User: The target is the Phage-Barnase-EndoU-ColicinE5/D-RelE like nuclease 2 domain-containing protein from the Microgenomates group.

Target sequence: MLLAKVISKNKVTIRLTHERWYHISSSHLEIDPDDYKSVMNTVANPDIILKGDQGELLAVRKKAGKKVWIVVPYKELGKVDGFVLTAYLTTDSSWLFKKEIIWNRE

Starting antibody Fv, numbered sequentially along each chain: VH: DVKLVESGGGLVKLGGSLKLSCAASGFTSRYYNESWVRQTPEKRLELVATIFYVENGTYHPDTMKGRFTISRDNAKNTLYLQMSSLKSEDTALYYCARMYIRKPAAAEYWGQGTTLTVSS VL: DVVMTQTPLSLPVSLGDPASISCRSSQSQDPYDDVTYLHWYLQKPGQSPKLLIYKVSNRYSGVPDKFSGSGSGTDFTLKISRVEAEDQGVYFCSQMLNLQITFGGGTKLEIK

This is the structural model for those sequences.
Amino acid sequence: MLLAKVISKNKVTIRLTHERWYHISSSHLEIDPDDYKSVMNTVANPDIILKGDQGELLAVRKKAGKKVWIVVPYKELGKVDGFVLTAYLTTDSSWLFKKEIIWNRE
Amino acid sequence: DVKLVESGGGLVKLGGSLKLSCAASGFTSRYYNESWVRQTPEKRLELVATIFYVENGTYHPDTMKGRFTISRDNAKNTLYLQMSSLKSEDTALYYCARMYIRKPAAAEYWGQGTTLTVSS
Amino acid sequence: DVVMTQTPLSLPVSLGDPASISCRSSQSQDPYDDVTYLHWYLQKPGQSPKLLIYKVSNRYSGVPDKFSGSGSGTDFTLKISRVEAEDQGVYFCSQMLNLQITFGGGTKLEIK
């Protein structure tokens, strides 16, 4: 059950399913349950992409004028398909930016 | 207080059509999924359809797909189930249920049900 | 579809004795996200189902602490520490993998 899709920096189609959005909206109370588009925009237009501990990619975008980051873990299943795993907000950048950088915006 | 009331059930001929309604009142949040769940004469519970709070996404099990359509009218706070091509196995007590996306993330509210009987 | 198998189908219990109901799923949840949408409902005669336990082990508001849920993977259990007459009815488990809700076949609990 597809809710939305975007193209990643690796030119891969990344899907957000209704099931994953249900998980995000029910488990991450800091995420606005009306704003799945902000989550998908983070995958499409991140400030930085980090490597997660389980082989996932972490799309990260800083909210303008705030010390708050949107973090969107996602997977790419080869060159044509991928999916969002979850999303959350964090104010603690120190642990986040210790992770390996895959891509960043200069 | 919160209340769900189903209506529209009755006796229908094989192959016929019927539309069920579920009127909701007293709810203060819009962050819920809504489902039709039926209870067969053998007392088994089966999901019929779900409508999601976001983008009016819907799910129908394959056995229901093409015959049953869930919809809602937010202005009237009413959920609908349009049924067509009715079969004898569709005879059941039909409940509407609500599941807030946060806590408990389960079917917390149920109506009392409306009975559909499909006769040959 | 995920099949939920409940045992026993009928559970006669002496007043004041404990009871245990098993629910087994044909599929397990994705381990990346540890949330398991396994719930328990009680349906008393002539009533609609009522939520007892949500997400495996959390008691719903107003549910006495004699009810407890546990389990992981494919095997889940509802326990009642001391059965009383008002506990009679049919107990259902449910799961929601991929937002696709399925129910167990039910366990009828009766005082013998």

Expert: All structures and effects discussed here come from comparing computed models, and none is measured.

User: What do heavy Phe52→Gln, heavy Ile101→Lys and light Asn98→Tyr do together?

Expert: The variant is far less likely to bind, by the model. Originally, heavy Phe52 (CDR-H2) rests on target Met1 and His18, heavy Ile101 (CDR-H3) on Ser25 and Pro33, and light Asn98 (CDR-L3) grazes Met1 and Glu19. Polar replacements may suit the heavy-chain sites poorly, but no reliable pose emerges to show it. The starting design remains the reference.

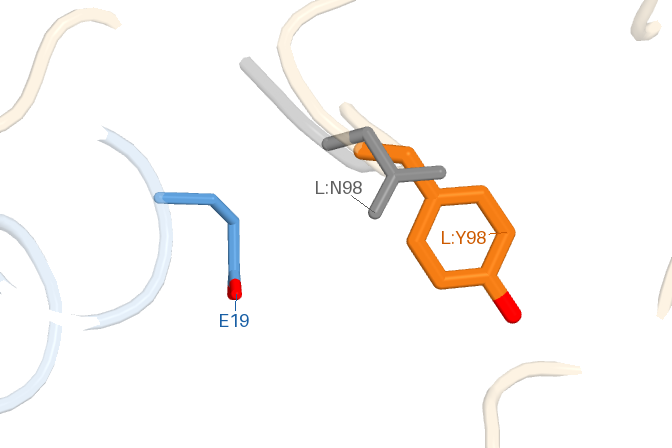
Light Asn98→Tyr near target Glu19, overlaid on the earlier pose, with the old side chain gray, the new one orange and target residues blue. Only one of the repeated predictions is pictured each time, with dashes for its possible hydrogen bonds; some don't hold up in repeat predictions, and the text doesn't count them.

User: How about heavy Arg102→Tyr with light Leu99→Lys?

Expert: This pair is predicted to be very damaging and is dropped. In the reference, heavy Arg102 (CDR-H3) hydrogen-bonds to the target backbone at Ser25 and Ile31, while light Leu99 (CDR-L3) nestles against Met1, His18, Glu19 and Tyr22. The variant cannot be placed confidently, so losing these contacts is only a plausible cause.

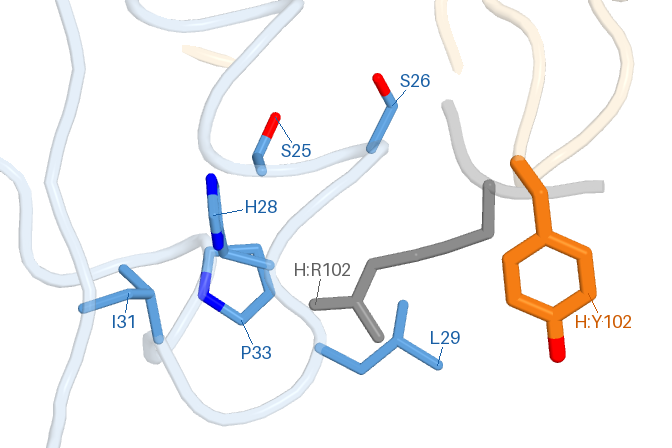
Heavy Arg102→Tyr, overlaid on the earlier pose, near target Ser25, Leu29 and Ile31.

User: And heavy Ile101→Val with light Leu99→Ser?

Expert: The edits are predicted to be tolerated, without real gain, so the reference stands. Valine keeps target Ser25 and trades Pro33 for Tyr22, while serine gives up most of the leucine's packing. New hydrogen bonds, from heavy Tyr53 to target Ser25 and light Tyr37 to Ser27, may compensate.

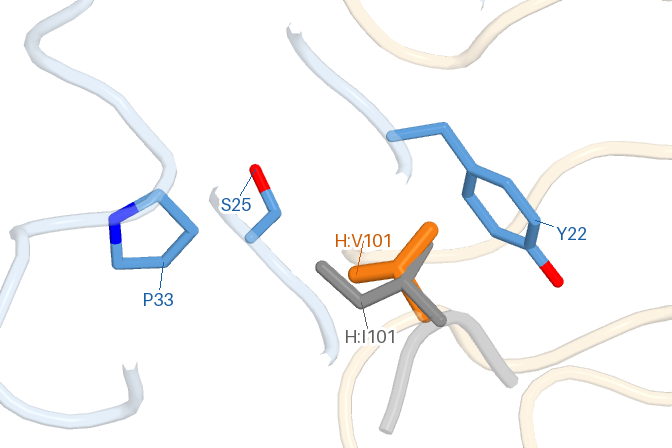
Heavy Ile101→Val beside target Tyr22, Ser25 and Pro33.

User: What about heavy Tyr31→Trp and heavy Tyr59→Phe?

Expert: Predicted affinity is higher, and this becomes the reference. In CDR-H1, tryptophan preserves the packing on target Pro33 and Asp34 and the hydrogen bond to Asp34. In CDR-H2, phenylalanine touches target Met1 more lightly than tyrosine. The broader indole ring may cover the proline better, though the contacts do not clearly explain the gain.

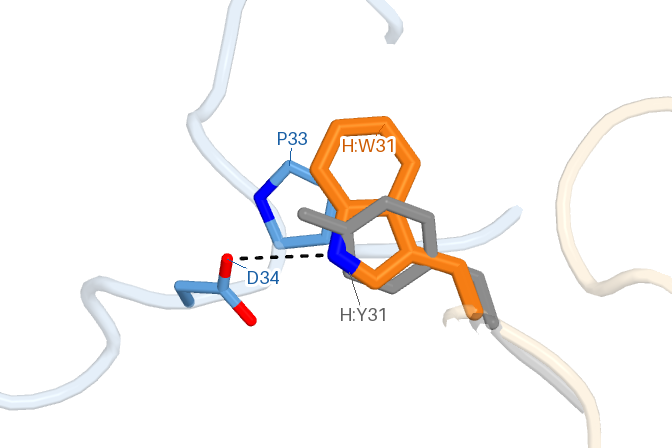
Heavy Tyr31→Trp with target Pro33 and Asp34.

User: What follows from heavy Val54→Tyr and light Tyr32→Asn?

Expert: They are computed to be strongly unfavorable and are discarded. Heavy Val54 (CDR-H2) fits against target Leu3, Trp21 and Tyr36, and light Tyr32 (CDR-L1) lies on Gln54 and Leu85. Tyrosine might crowd the first site and asparagine underfill the second, but the model finds no dependable pose.

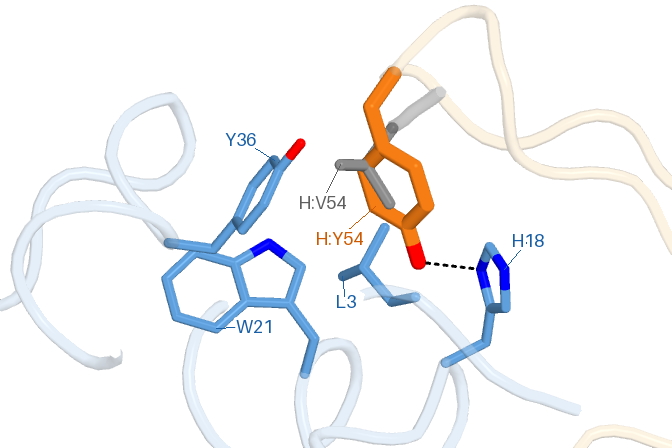
Heavy Val54→Tyr among target Leu3, His18, Trp21 and Tyr36.

User: Suppose we combine heavy Phe52→Trp, light Tyr32→Lys and light Tyr37→Asp?

Expert: That is predicted to diminish binding sharply, so the reference holds. The heavy-chain ring shifts from target Met1 and Tyr22 to His18 and Glu19. Neither new charged residue in CDR-L1 keeps a steady contact. This removes light Tyr32's packing, along with light Tyr37's packing on target Tyr22 and hydrogen bond to Ser26, probably a costly loss.

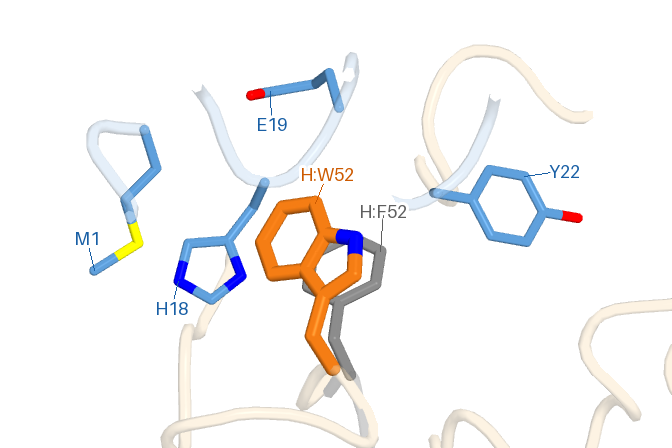
Heavy Phe52→Trp near target Met1, His18, Glu19 and Tyr22.

User: How do heavy Val54→Ile and light Val35→Ile fare?

Expert: Predicted affinity is essentially unchanged, and neither is kept. Heavy Ile54 retains target Leu3 and Tyr36 but exchanges Trp21 for Asp34. In CDR-L1, light Ile35 packs against target His23 and Ser27, where valine only brushes Ser27. Both sites seem to have room for an extra carbon.

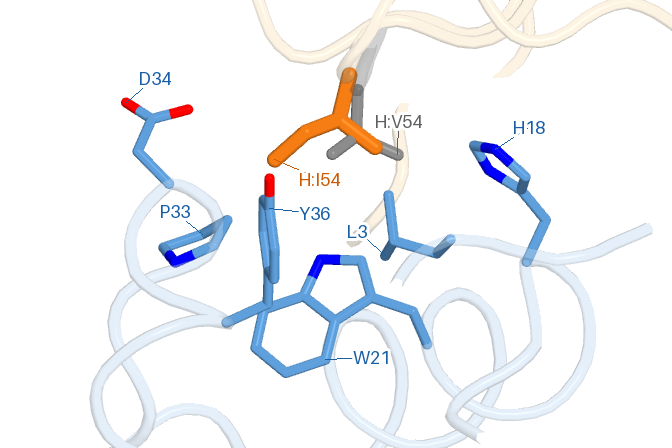
Heavy Val54→Ile near target Leu3, Trp21, Asp34 and Tyr36.

User: What about heavy Trp31→Gln with heavy Phe52→Val?

Expert: The model rates this as much less likely to bind, and it is set aside. Glutamine scarcely reaches target Pro33 and Asp34, and valine meets His18 instead of Met1 and Tyr22. Heavy Arg30 loses its salt bridge to target Asp34, and heavy Tyr53 moves its hydrogen bonding from Trp21 and the Pro33 backbone to Asp34. Removing both aromatic rings may leave too little packing.

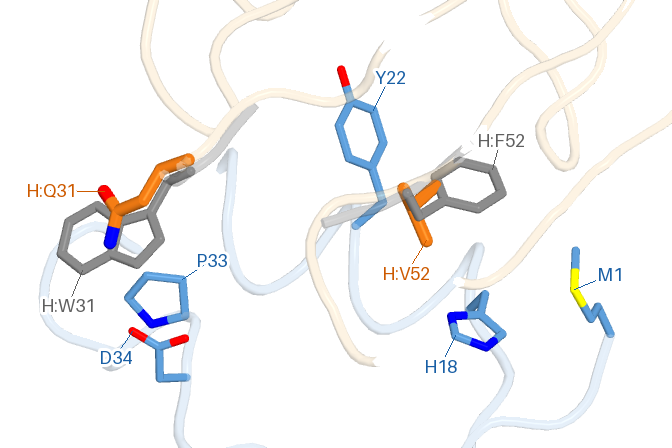
Heavy Trp31→Gln and Phe52→Val with target Met1, His18, Tyr22, Pro33 and Asp34.

User: And heavy Trp31→Gln with heavy Ile101→Val and light Asp33→Leu?

Expert: This combination is predicted to boost binding and becomes the reference. Glutamine brings the same losses as before, which suggests heavy Phe52→Val matters in the previous result. Heavy Val101 keeps target Pro33 and gains a backbone-to-backbone hydrogen bond with Ser26. In CDR-L1, leucine still packs on target His23, giving up aspartate's salt bridge with Arg20 but also its like-charge approach to Glu19. Relieving that repulsion may help, though no edit is isolated.

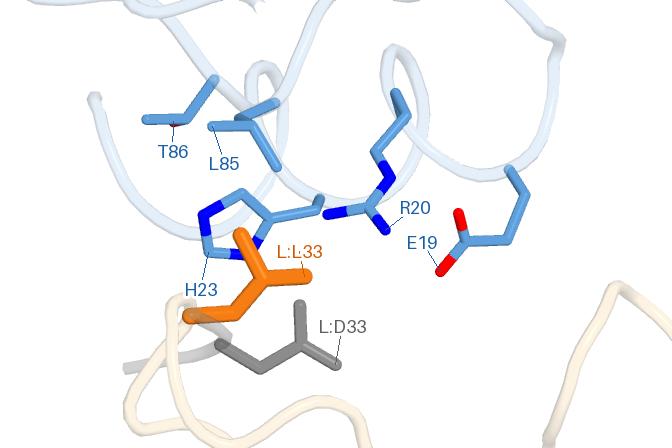
Light Asp33→Leu beside target Glu19, Arg20 and His23.

User: What happens with heavy Asn33→Asp, heavy Arg102→Lys and light Tyr32→His?

Expert: Predicted affinity is far lower, so none carries forward. Heavy Asp33 (CDR-H1) adds a hydrogen bond to asparagine's packing on target Tyr22. Lysine still bonds to the target backbone, with His28 replacing Leu29 as a partner. Histidine, however, loses the tyrosine's packing on target Gln54, Glu56, Pro73 and Leu85 and its hydrogen bond to Glu56, perhaps the main cost.

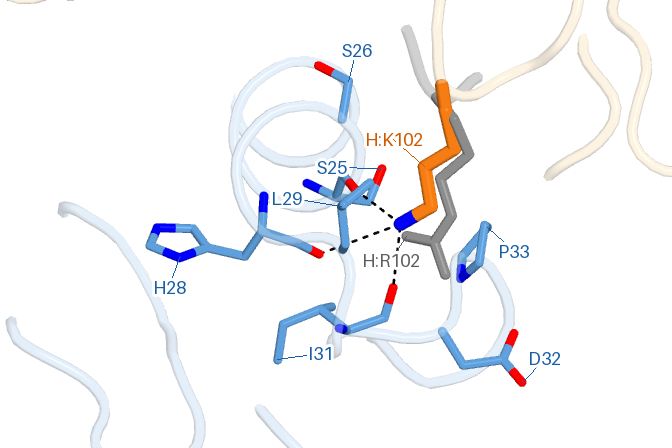
Heavy Arg102→Lys near target Ser25, His28, Leu29, Ile31 and Pro33.

User: How about heavy Gln31→Trp and heavy Val101→Met?

Expert: The pair is predicted to be advantageous, giving a new reference. Tryptophan regains its packing on target Pro33 and Asp34 and its hydrogen bond to Asp34. Heavy Arg30's salt bridge returns, as do heavy Tyr53's bonds to target Trp21 and the Pro33 backbone, suggesting the ring supports its neighbors. Flexible, nonpolar methionine settles on target Tyr22, replacing valine's contacts with Ser26 and Pro33.

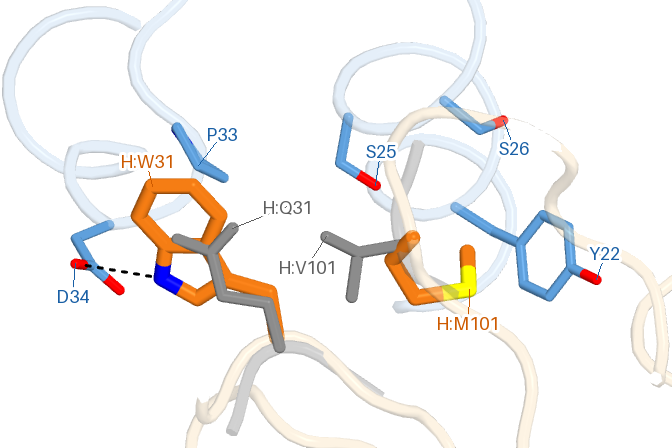
Heavy Val101→Met and Gln31→Trp with target Tyr22, Ser26, Pro33 and Asp34.

User: What do heavy Asn33→Lys, heavy Lys103→Gly and light Leu33→Phe do?

Expert: They are computed to be highly unfavorable, leaving the reference in place. Heavy Lys33 presses closer to target Tyr22 than asparagine, while glycine in CDR-H3 loses the contact with Leu29. Phenylalanine spreads from target His23 onto Glu19 and Arg20, and neighboring light Tyr32 leaves Gln54, Glu56 and Pro73. The bulkier ring may disturb that loop.

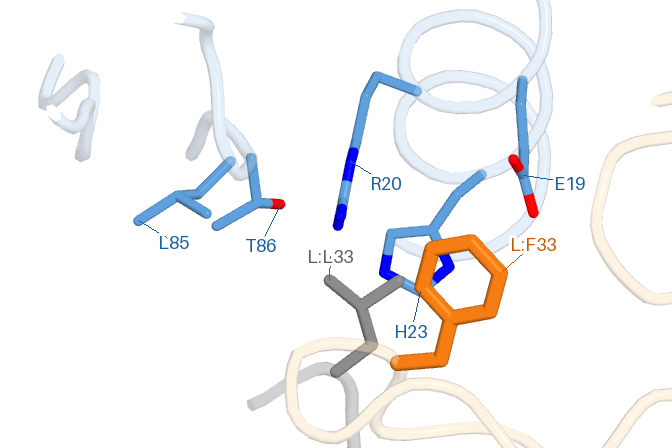
Light Leu33→Phe near target Glu19, Arg20 and His23.

User: And heavy Tyr53→Arg, light Leu33→Tyr and light Tyr37→Phe?

Expert: A large drop in binding is predicted, and they are not adopted. In CDR-H2, arginine gains a salt bridge to target Asp34 but forfeits tyrosine's contacts with Trp21 and Pro33. Light Tyr33 reaches beyond target His23 to Arg20 and hydrogen-bonds to Glu19. Light Phe37 still packs on target Tyr22 but, lacking a hydroxyl, loses the bonds to His23, Ser26 and Ser27. The new contacts apparently cannot repay these losses.

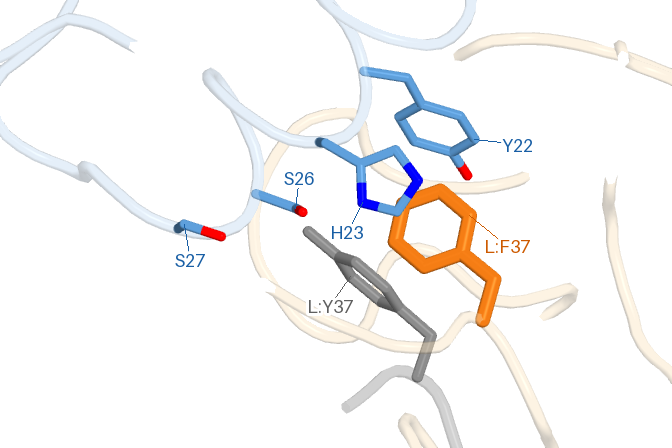
Light Tyr37→Phe with target Tyr22, His23, Ser26 and Ser27.

User: What about heavy Trp31→Tyr, heavy Met101→Ile and light Leu99→Ser?

Expert: This set is predicted to be severely damaging, so the reference stays. The heavy-chain replacements keep their predecessors' contacts, with target Pro33 and Asp34 and with Tyr22 respectively. Serine abandons target Met1, His18 and Tyr22 and only skims Glu19. Since it is tolerated in an earlier variant, its cost may depend on context, or the heavy-chain edits may matter more than their contacts reveal.

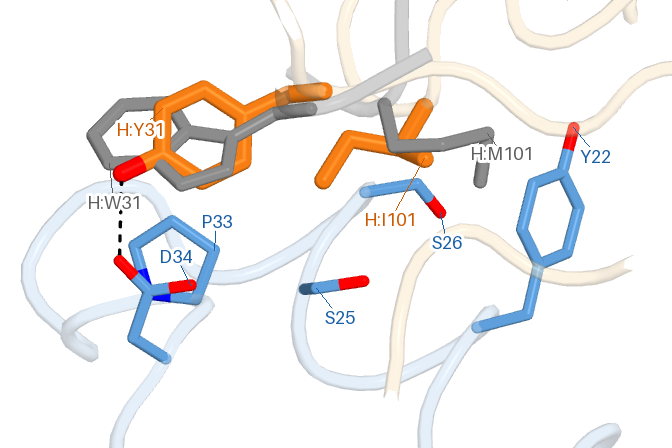
Heavy Trp31→Tyr and Met101→Ile near target Tyr22, Pro33 and Asp34.

User: How do heavy Phe52→Leu and heavy Tyr53→Gly fare?

Expert: By the model, binding becomes far less likely, and both are dropped. Leucine keeps phenylalanine's contact with target His18, but glycine loses the packing on Pro33 and the hydrogen bonds to its backbone and to Trp21. The missing side chain, and possibly a looser loop, could explain the decline.

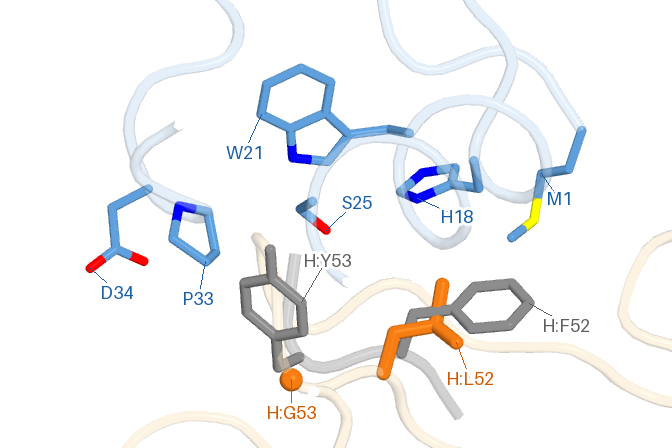
Heavy Tyr53→Gly and Phe52→Leu near target His18, Trp21 and Pro33.

User: Which design is best overall, and what does this target want?

Expert: The best carries heavy Tyr31→Trp, Tyr59→Phe and Ile101→Met with light Asp33→Leu. Its modelled interface is confident, and its predicted affinity is far higher than the starting design's.

Final sequences: VH: DVKLVESGGGLVKLGGSLKLSCAASGFTSRWYNESWVRQTPEKRLELVATIFYVENGTFHPDTMKGRFTISRDNAKNTLYLQMSSLKSEDTALYYCARMYMRKPAAAEYWGQGTTLTVSS VL: DVVMTQTPLSLPVSLGDPASISCRSSQSQDPYLDVTYLHWYLQKPGQSPKLLIYKVSNRYSGVPDKFSGSGSGTDFTLKISRVEAEDQGVYFCSQMLNLQITFGGGTKLEIK

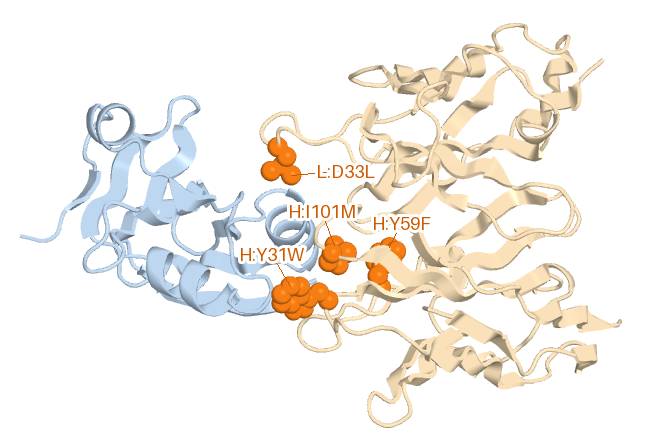
The final complex, with the target pale blue, the binder pale orange and the side chains that differ from the start as orange spheres.

Because the edits come in groups, individual preferences are inferences. On the heavy chain, the predictions favor aromatic residues around target His18, Trp21, Pro33 and Asp34: Trp31, Phe52 and Tyr53, with Arg30 supplying a salt bridge. They also favor compact, nonpolar valine or isoleucine at heavy 54, a nonpolar side chain such as methionine at heavy 101, and heavy Arg102 bonding to the target backbone.

On the light chain, they favor Tyr32 against target Glu56 and Leu85, and Tyr37 with its hydroxyl toward His23, Ser26 and Ser27. Medium-sized, uncharged leucine suits light 33, beside target His23, and is the safer choice at light 99.

The predictions argue against replacing heavy Phe52, Tyr53 or Arg102, or light Tyr32 or Tyr37, and against aromatic rings at light 33. Every variant containing such an edit fares far worse in the model, even when it gains contacts elsewhere.